# A minibinder against a histidine-rich surface of a DUF664 protein

The surface covered by this minibinder, on a DUF664 domain-containing protein from Bacteroidota, ran from an aromatic patch across a cluster of histidines to a rim of polar loops. The 94-residue binder laid its second helix along it. All structures and changes in binding described here were computed, and none was checked by experiment.

Target sequence: MVMHNKTETSRRVFFKKSGVLVAGLAASPIISLAASDTVQPVEGLYIIGPREGYAPKIGTLLSTMTFMRAWIIGNVKDLSVAELDFQFDDKSNSIGALLMHLAAVERFFQLNTFDEIEWGTWSKKIKKEWDVAKDLGEPARKQIVGHSADYYLSKLEDLREVTQSEFAKRDDDWLLKEGPFFKDQPTNNHCKWFHACEHESNHNGQISLIKKRFPV

Starting binder: SRQLLEGILDFLEGFYEYVEDGEDLVKVLLPFFFFQDRVEQLRIDGRYDPLFDRYEELSELMSNAAELDDEERARMAEIIEEMIAIVEELIEEQ

Computed backbone of the complex, before any changes:
């Protein structure tokens, strides 16, 4: 019998001790699970690594996304509507527009990687809802105005909850599966979602620059 | 910022060839989005305004990538050449 399931499971298990045992075991052939190269989940905002309920590489990626998002939240949560709308010249993006841009981009990676829709071939409804934030520029400067920090952070949180739910349904083979990118250079879902994290870091630097330019 | 400009230049040069070779623009909308995110990092003051004037026109053309005609595609190649020249000048000023 070929068993790469090794046994038991990934569920954690374990029983607390204190003499009290939790019953729920179940499932499979229990169990003897103990493999020396089993990847163990980790916790903590400042620890990058696998997370409970996710395949190991997906969980590690999610831990980086969670870290970066916490820095963005800390950078913007106390800003007023006027500060979120501020534009230091007629070509700058406001902080509010940048926050909606992060949301739009996460939405588009959901469509591209979970629903397998080719990038940029979105429905009219999706384009109407998200293209202004995705593209930034003058339409964003005119249209993304007048919202609180909670408005933007709630959009980001709602989208991230979907991302987390969809990540939990997939394995690392899905994450590493290659597809075309540019000329003869392939990409994979891992690189796409790394960019979703990495561009948040870049735009957070822009947010910090804009904050330094707030009127006294 | 020099390193960012050099990466932008590398993409523009490869993209120019892609456009001139008549390739399918819809198939590169994702790498084009990665390029857009890099260019957006340059919105820090007015020194990059000439680049952004062309960038906005290029982005508008690419928003209709599936439906560009030959004249629009030729205009795209022109814009890319202008952006290459602007970025090369900006790199020399660093």
């Amino acid at each position: 019998m070929v068993m790469h399931n090794k046994t038991e499971t990934s569920r954690r298990v374990f029983f607390k001790k204190s003499g009290v045992l939790v019953a729920g075991l179940a499932a499979s052939p229990i169990i003897s699970l103990a493999a020396s190269d089993t990847v163990q989940p980790v916790e903590g905002l400042y620890i990058i690594g696998p997370r409970e309920g996710y395949a190991p590489k997906i969980g590690t990626l999610l831990s980086t996304m969670t870290f970066m998002r916490a820095w963005i939240i800390g950078n913007v949560k106390d800003l007023s509507v006027a500060e979120l709308d501020f534009q230091f010249d007629d070509k700058s993006n406001s902080i509010g527009a940048l926050l909606m841009h992060l949301a739009a981009v996460e939405r588009f990676f959901q469509l591209n990687t979970f629903d397998e829709i080719e990038w940029g071939t979105w429905s009219k409804k999706i384009k109407k809802e998200w293209d202004v934030a995705k593209d930034l520029g003058e339409p964003a400067r005119k249209q993304i105005v007048g919202h609180s920090a909670d408005y933007y952070l709630s959009k980001l949180e709602d989208l991230r909850e979907v991302t987390q739910s969809e990540f939990a349904k997939r394995d690392d083979d899905w994450l590493l599966k290659e597809g075309p990118f540019f000329k003869d250079q392939p990409t994979n879902n891992h690189c796409k979602w790394f960019h979703a994290c990495e561009h948040e870091s870049n735009h957070n630097g822009q947010i910090s620059l804009i904050k330094k330019r707030f009127p006294v | 910022s020099r390193q960012l400009l050099e990466g932008i230049l590398d993409f523009l040069e490869g993209f120019y060839e892609y456009v001139e070779d008549g390739e399918d623009l819809v198939k590169v909308l994702l790498p084009f989005f990665f390029f857009q995110d890099r260019v957006e990092q340059l919105r820090i003051d007015g020194r990059y305004d000439p680049l952004f004037d062309r960038y906005e026109e290029l982005s508008e053309l690419m928003s209709n990538a599936a439906e560009l005609d030959d004249e629009e595609r030729a205009r795209m190649a022109e814009i890319i050449e202008e952006m290459i020249a602007i970025v090369e000048e900006l790199i020399e000023e660093q």

Each variant carried mutations in the template, the best binder so far, which was initially the starting design.

## The histidine cluster and its rim

The first variant had tyrosine in place of Phe33, valine in place of Ile44 and glutamate in place of Asp53. Predicted affinity stayed about the same. Tyr33 still lay against target Val105, Phe109 and Trp119 and added a hydrogen bond to target His195, while Val44 kept the old contacts. Losses may have offset that bond: binder Asp37 gave up several histidine bonds, and position 53 its salt bridge to target Lys91.

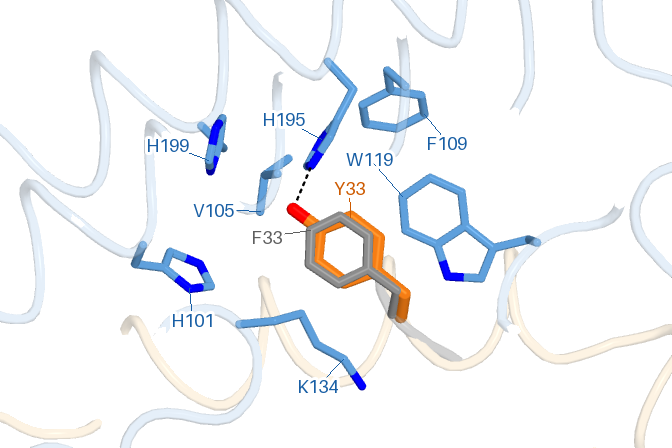
Tyrosine (orange) in place of Phe33 (gray), with target Val105, Phe109, Trp119 and His195 in blue. Only one of the repeated predictions is pictured each time, with dashes for its possible hydrogen bonds; the text goes by what most predictions agree on, which may be fewer bonds.

With phenylalanine in place of Leu29, glutamate in place of Asp37 and aspartate in place of Glu40, the binder was predicted to bind far less strongly than the template. Phe29 added contact with target Trp119, but the longer Glu37 lost the hydrogen bond to target His195. The shorter Asp40 no longer bonded to target Asn93 and only grazed Leu136. Charge was conserved, suggesting that side-chain length mattered.

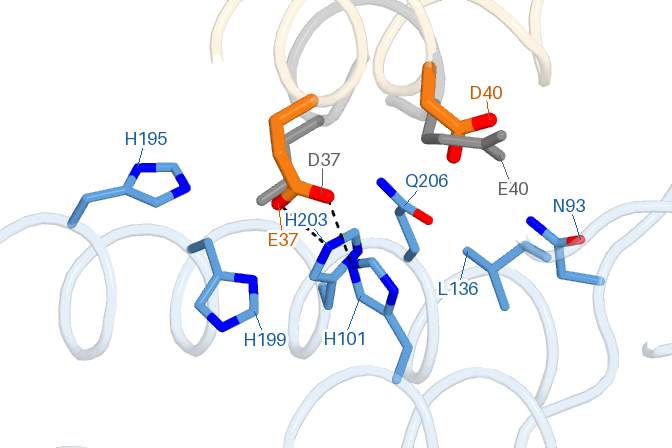
Glutamate in place of Asp37 and aspartate in place of Glu40, with target Asn93, His101, His195, His199 and His203.

Under aspartate in place of Glu40 and glutamate in place of Asp53, modelled binding was impaired. Position 40 again lost its hold on target Asn93, Leu136 and Gln206, and position 53 its bridge to target Lys91. Since Glu53 had been tolerated earlier, Asp40 was the likelier cause.

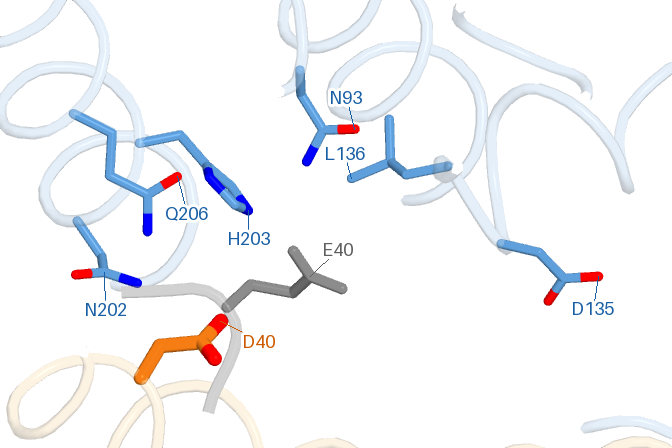
Aspartate in place of Glu40, with target Asn93, Leu136 and Gln206.

A variant built with isoleucine in place of Phe15 and alanine in place of Glu40 was predicted to be the weaker binder. Ile15, in the first helix, settled against target Phe182, but alanine had neither the reach for target Leu136 nor a polar group for Asn93.

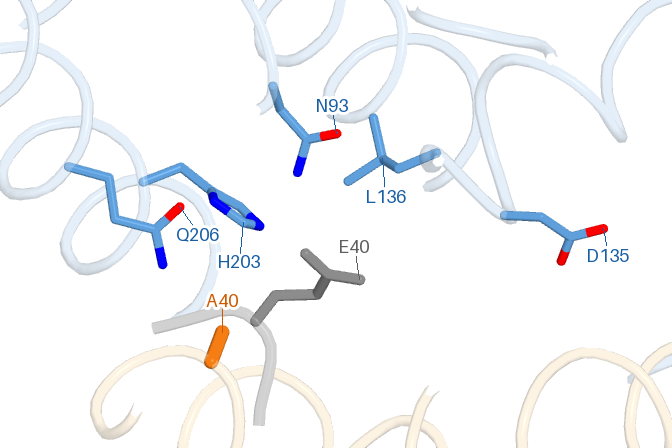
Alanine in place of Glu40, with target Asn93, Leu136 and Gln206.

## The aromatic patch

With tyrosine in place of Leu30 and arginine in place of Asp49, computed affinity hardly moved. Tyr30 occupied the leucine's site among target Phe109, Trp119 and Phe181 and bonded to His195, while Arg49 formed salt bridges with target Asp89 and Asp90. Binder Asp37, however, lost bonds to target His101 and His203, perhaps cancelling the gains.

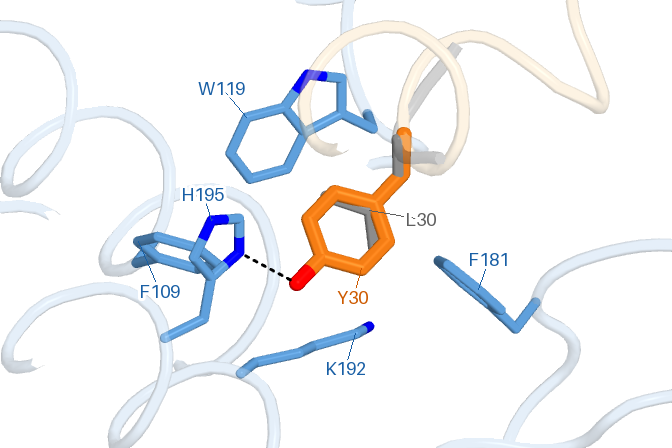
Tyrosine in place of Leu30, with target Phe109, Trp119, Phe181 and His195.

The variant with tyrosine in place of Phe34 and lysine in place of Arg38 was predicted to bind more strongly, and it became the template. Tyr34 stayed against target Phe181 and His195 but lost Phe109 in this model. Neither residue at position 38 touched the target steadily, so the contacts did not explain the gain.

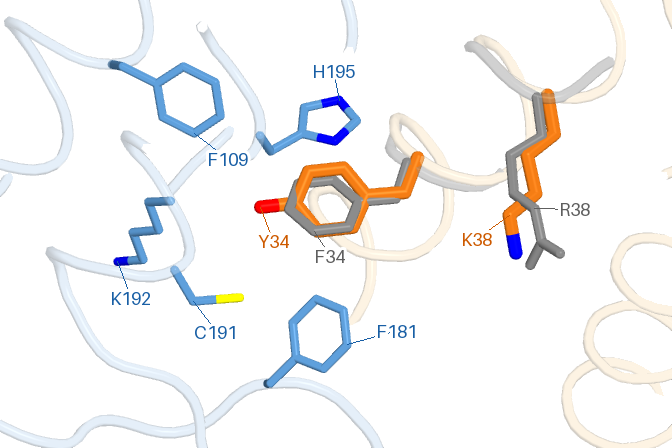
Tyrosine in place of Phe34 and lysine in place of Arg38, with target Phe109, Phe181 and His195.

## The polar loops

Under valine in place of Glu40, tyrosine in place of Gln41 and glutamate in place of Arg43, predicted binding was severely impaired. Tyr41 added contact with target Gln206, but Val40 lost target Asn93 and Leu136. In the binder's loop, Glu43 removed a positive charge near target Arg141, yet also forfeited a hydrogen bond to the backbone of target Lys91.

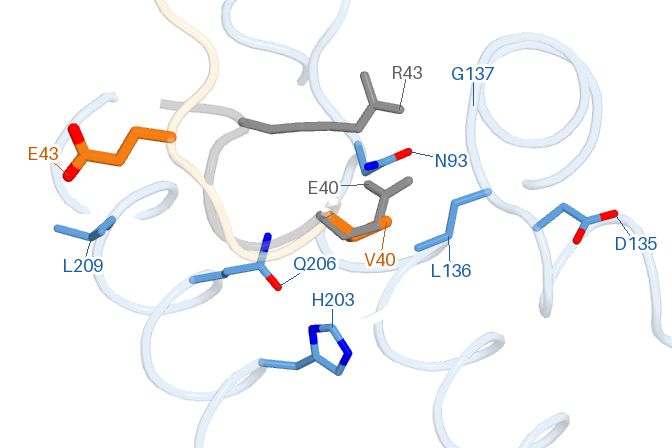
Valine in place of Glu40 and glutamate in place of Arg43, with target Asn93, Leu136 and Gln206.

Built with histidine in place of Phe11 and tyrosine in place of Glu40, the next variant was computed to be the weaker binder. Position 11 only brushed target Phe182 before and after. Tyr40 rested on target Leu136 without bonding to Asn93, suggesting that packing alone could not replace the carboxylate.

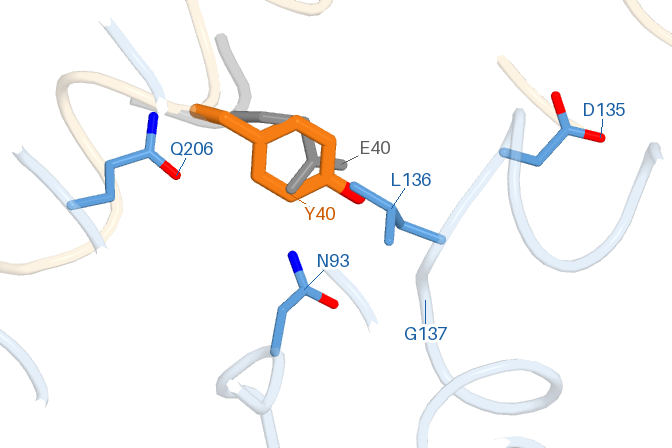
Tyrosine in place of Glu40, with target Asn93 and Leu136.

With asparagine in place of Asp49, isoleucine in place of Phe52 and threonine in place of Ser59, all in the third helix, predicted affinity rose. Asn49 largely withdrew from target Lys91, and position 52 remained without steady contact. Thr59 newly met target Asp135, which also gained a hydrogen bond from binder Gln36, while binder Phe33 gained target Phe109 and His195. The second helix may have seated better, though no single mutation could be credited. This variant became the template.

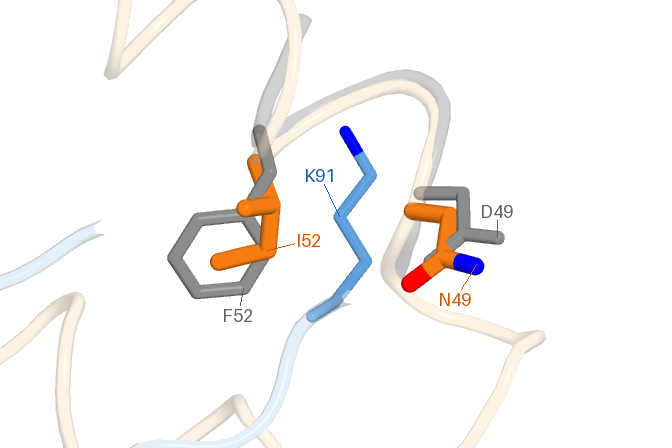
Asparagine in place of Asp49 and isoleucine in place of Phe52, with target Lys91.

## The phenylalanine loop and neighbouring helices

With aspartate in place of Gly14, alanine in place of Pro31 and methionine in place of Ile44, the binder was predicted to bind far less strongly. In the template, Gly14 skimmed target Phe182, Pro31 lay on target Phe181 and Phe182, and the backbone of Ile44 bonded to target Arg213. The variant could not be placed reliably, leaving the cause uncertain.

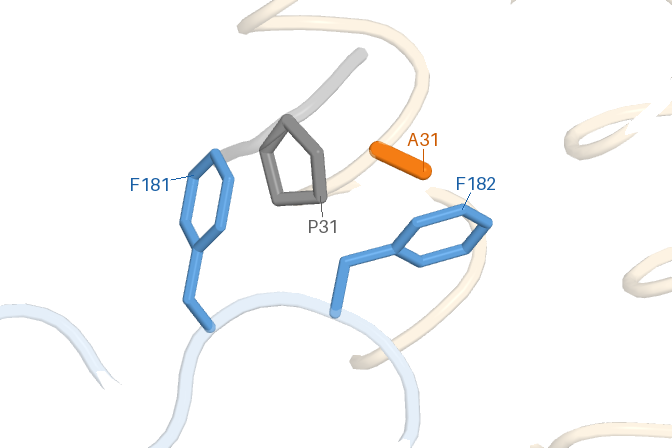
Alanine in place of Pro31, laid onto the template's pose, with target Phe181 and Phe182.

Under aspartate in place of Gly14 and histidine in place of Phe33, modelled binding was essentially preserved. Asp14 reached target Phe182 and formed a salt bridge with Lys183. His33 lost target Phe109 but kept Val105 and Trp119 and bonded to His195, apparently a fair exchange where nonpolar and polar surfaces met.

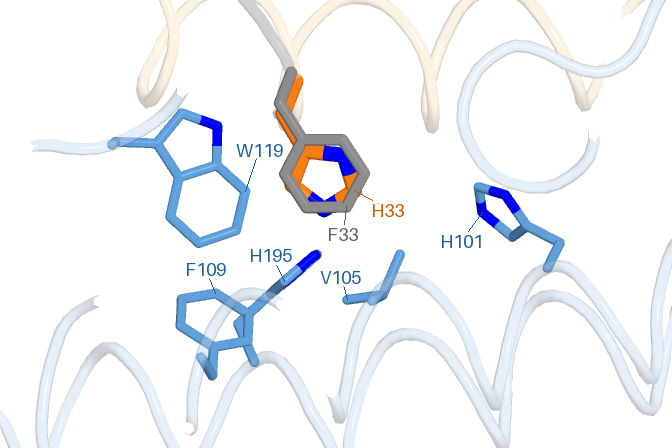
Histidine in place of Phe33, with target Val105, Phe109, Trp119 and His195.

A variant built with aspartate in place of Gly14 and alanine in place of Pro31 was predicted to be neither clearly stronger nor weaker. Asp14 again paired with target Lys183, and the small, nonpolar alanine kept the proline's contacts with target Phe181 and Phe182. Without Met44, this pair did not reproduce the earlier loss.

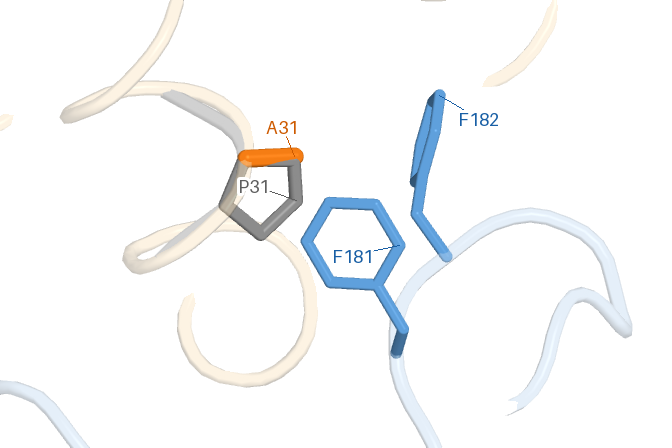
Alanine in place of Pro31, with target Phe181 and Phe182.

With aspartate in place of Gly14 and asparagine in place of Gln41, expected affinity remained about level. Gln41 had rested on target Asn202, whereas the shorter amide hydrogen-bonded to it and to target Gln206. Asp14 again bridged to target Lys183, but binder Glu56 lost its bridge to target Lys91.

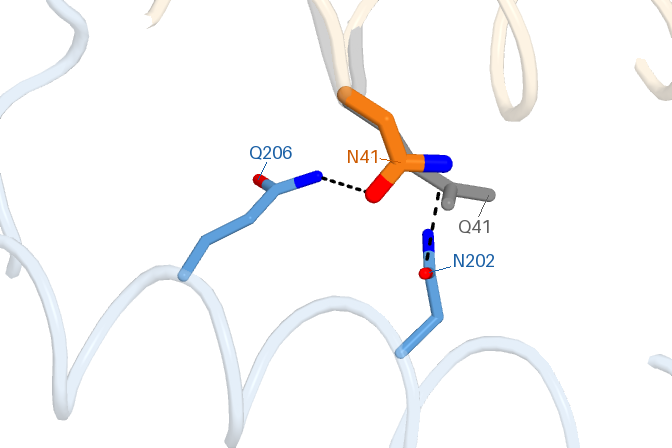
Asparagine in place of Gln41, with target Asn202 and Gln206.

The variant with histidine in place of Phe33, asparagine in place of Gln41 and methionine in place of Ile44 was predicted to bind about as strongly as the template. His33 and Asn41 repeated their hydrogen bonds. Met44 kept the backbone bond to target Arg213 and spread over Phe88, Gln206 and Leu209. Its tolerance here suggested that the earlier loss reflected the combination with Asp14 and Ala31, or an unreliable model.

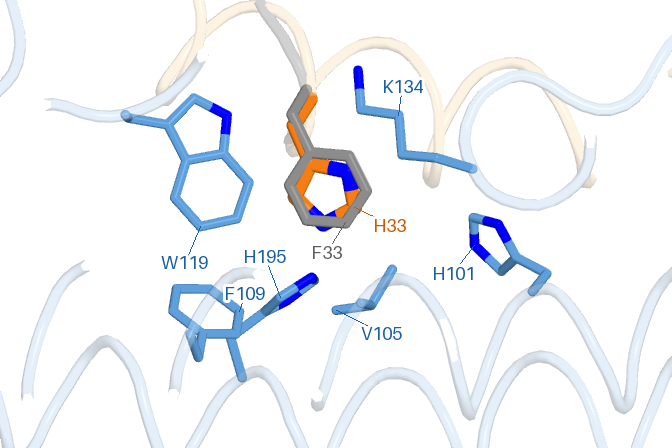
Histidine in place of Phe33, with target Val105, Trp119 and His195.

## Along the second helix and its loop

Under aspartate in place of Glu17 and glutamine in place of both Leu30 and Arg43, computed binding was greatly impaired. Asp17 lost the salt bridge to target Lys183, and Gln30 lost contact with target Phe109, whereas Gln43 kept the bond to target Lys91. A polar amide amid aromatic rings was a plausible cause, although Gln30 was not tested alone.

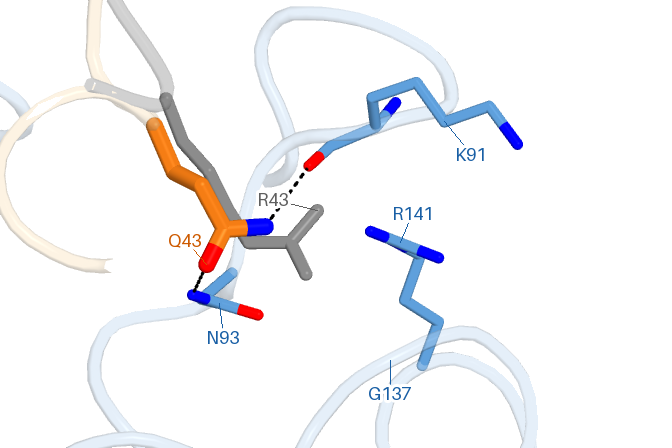
Glutamine in place of Arg43, with target Lys91, Asn93 and Arg141.

Built with tyrosine in place of Glu40 and leucine in place of Arg43, another variant was predicted to be much the weaker binder. Tyr40 lay on target Leu136, and Leu43 on target Lys91 and Ser92, but the hydrogen bonds to target Asn93 and the Lys91 backbone were gone. Bulk again seemed a poor substitute for polar bonds at this rim.

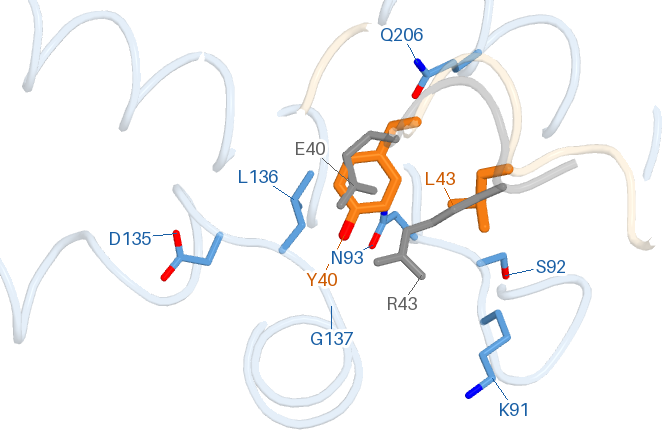
Tyrosine in place of Glu40 and leucine in place of Arg43, with target Lys91, Ser92, Asn93 and Leu136.

With methionine in place of Phe33 and threonine in place of Gln41, predicted affinity was little changed. The flexible, nonpolar methionine covered target Val105, Phe109, Trp119 and His195 as the ring had, while Thr41 scarcely reached target Asn202.

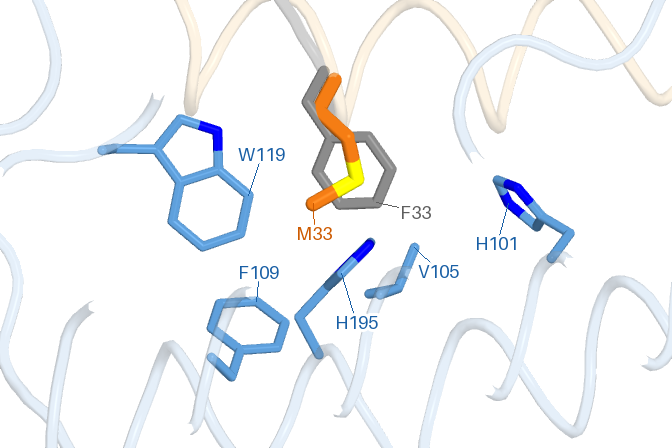
Methionine in place of Phe33, with target Val105, Phe109, Trp119 and His195.

## The whole interface

The best design, predicted to bind more strongly than the starting one, carried the new residues Tyr34, Lys38, Asn49, Ile52 and Thr59.

Final binder: SRQLLEGILDFLEGFYEYVEDGEDLVKVLLPFFYFQDKVEQLRIDGRYNPLIDRYEELTELMSNAAELDDEERARMAEIIEEMIAIVEELIEEQ

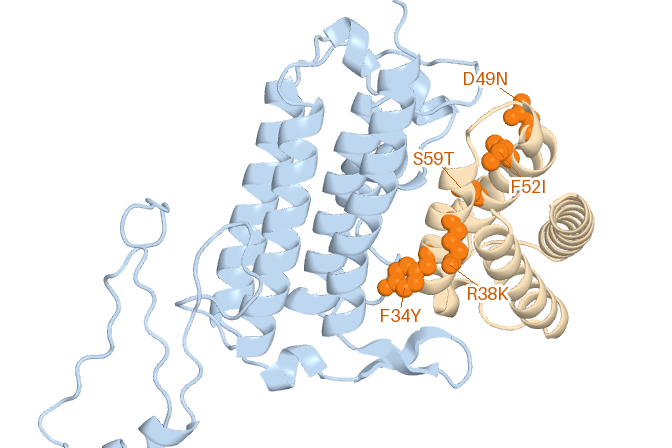
The final complex, with the target pale blue, the binder pale orange and the mutated side chains as orange spheres.

Against the target's aromatic patch, the predictions favored nonpolar or aromatic side chains at binder positions 30, 33 and 34, and a small one at 31. Position 33 was permissive, accepting tyrosine, histidine or methionine, and positions 41 and 44 also tolerated change. Across the polar surface they favored binder Asp37 among the histidines, a hydrogen-bond donor at 43 for the backbone of target Lys91, and Glu40 reaching target Asn93 and Leu136.

The predictions argued most consistently against replacing Glu40: every such variant fared worse, although each carried other mutations. More tentatively, they disfavored lengthening Asp37 or placing an amide at position 30. Added hydrogen bonds and salt bridges often brought no predicted gain, whereas both improvements came from modest substitutions that left Asp37, Glu40 and Arg43 in place.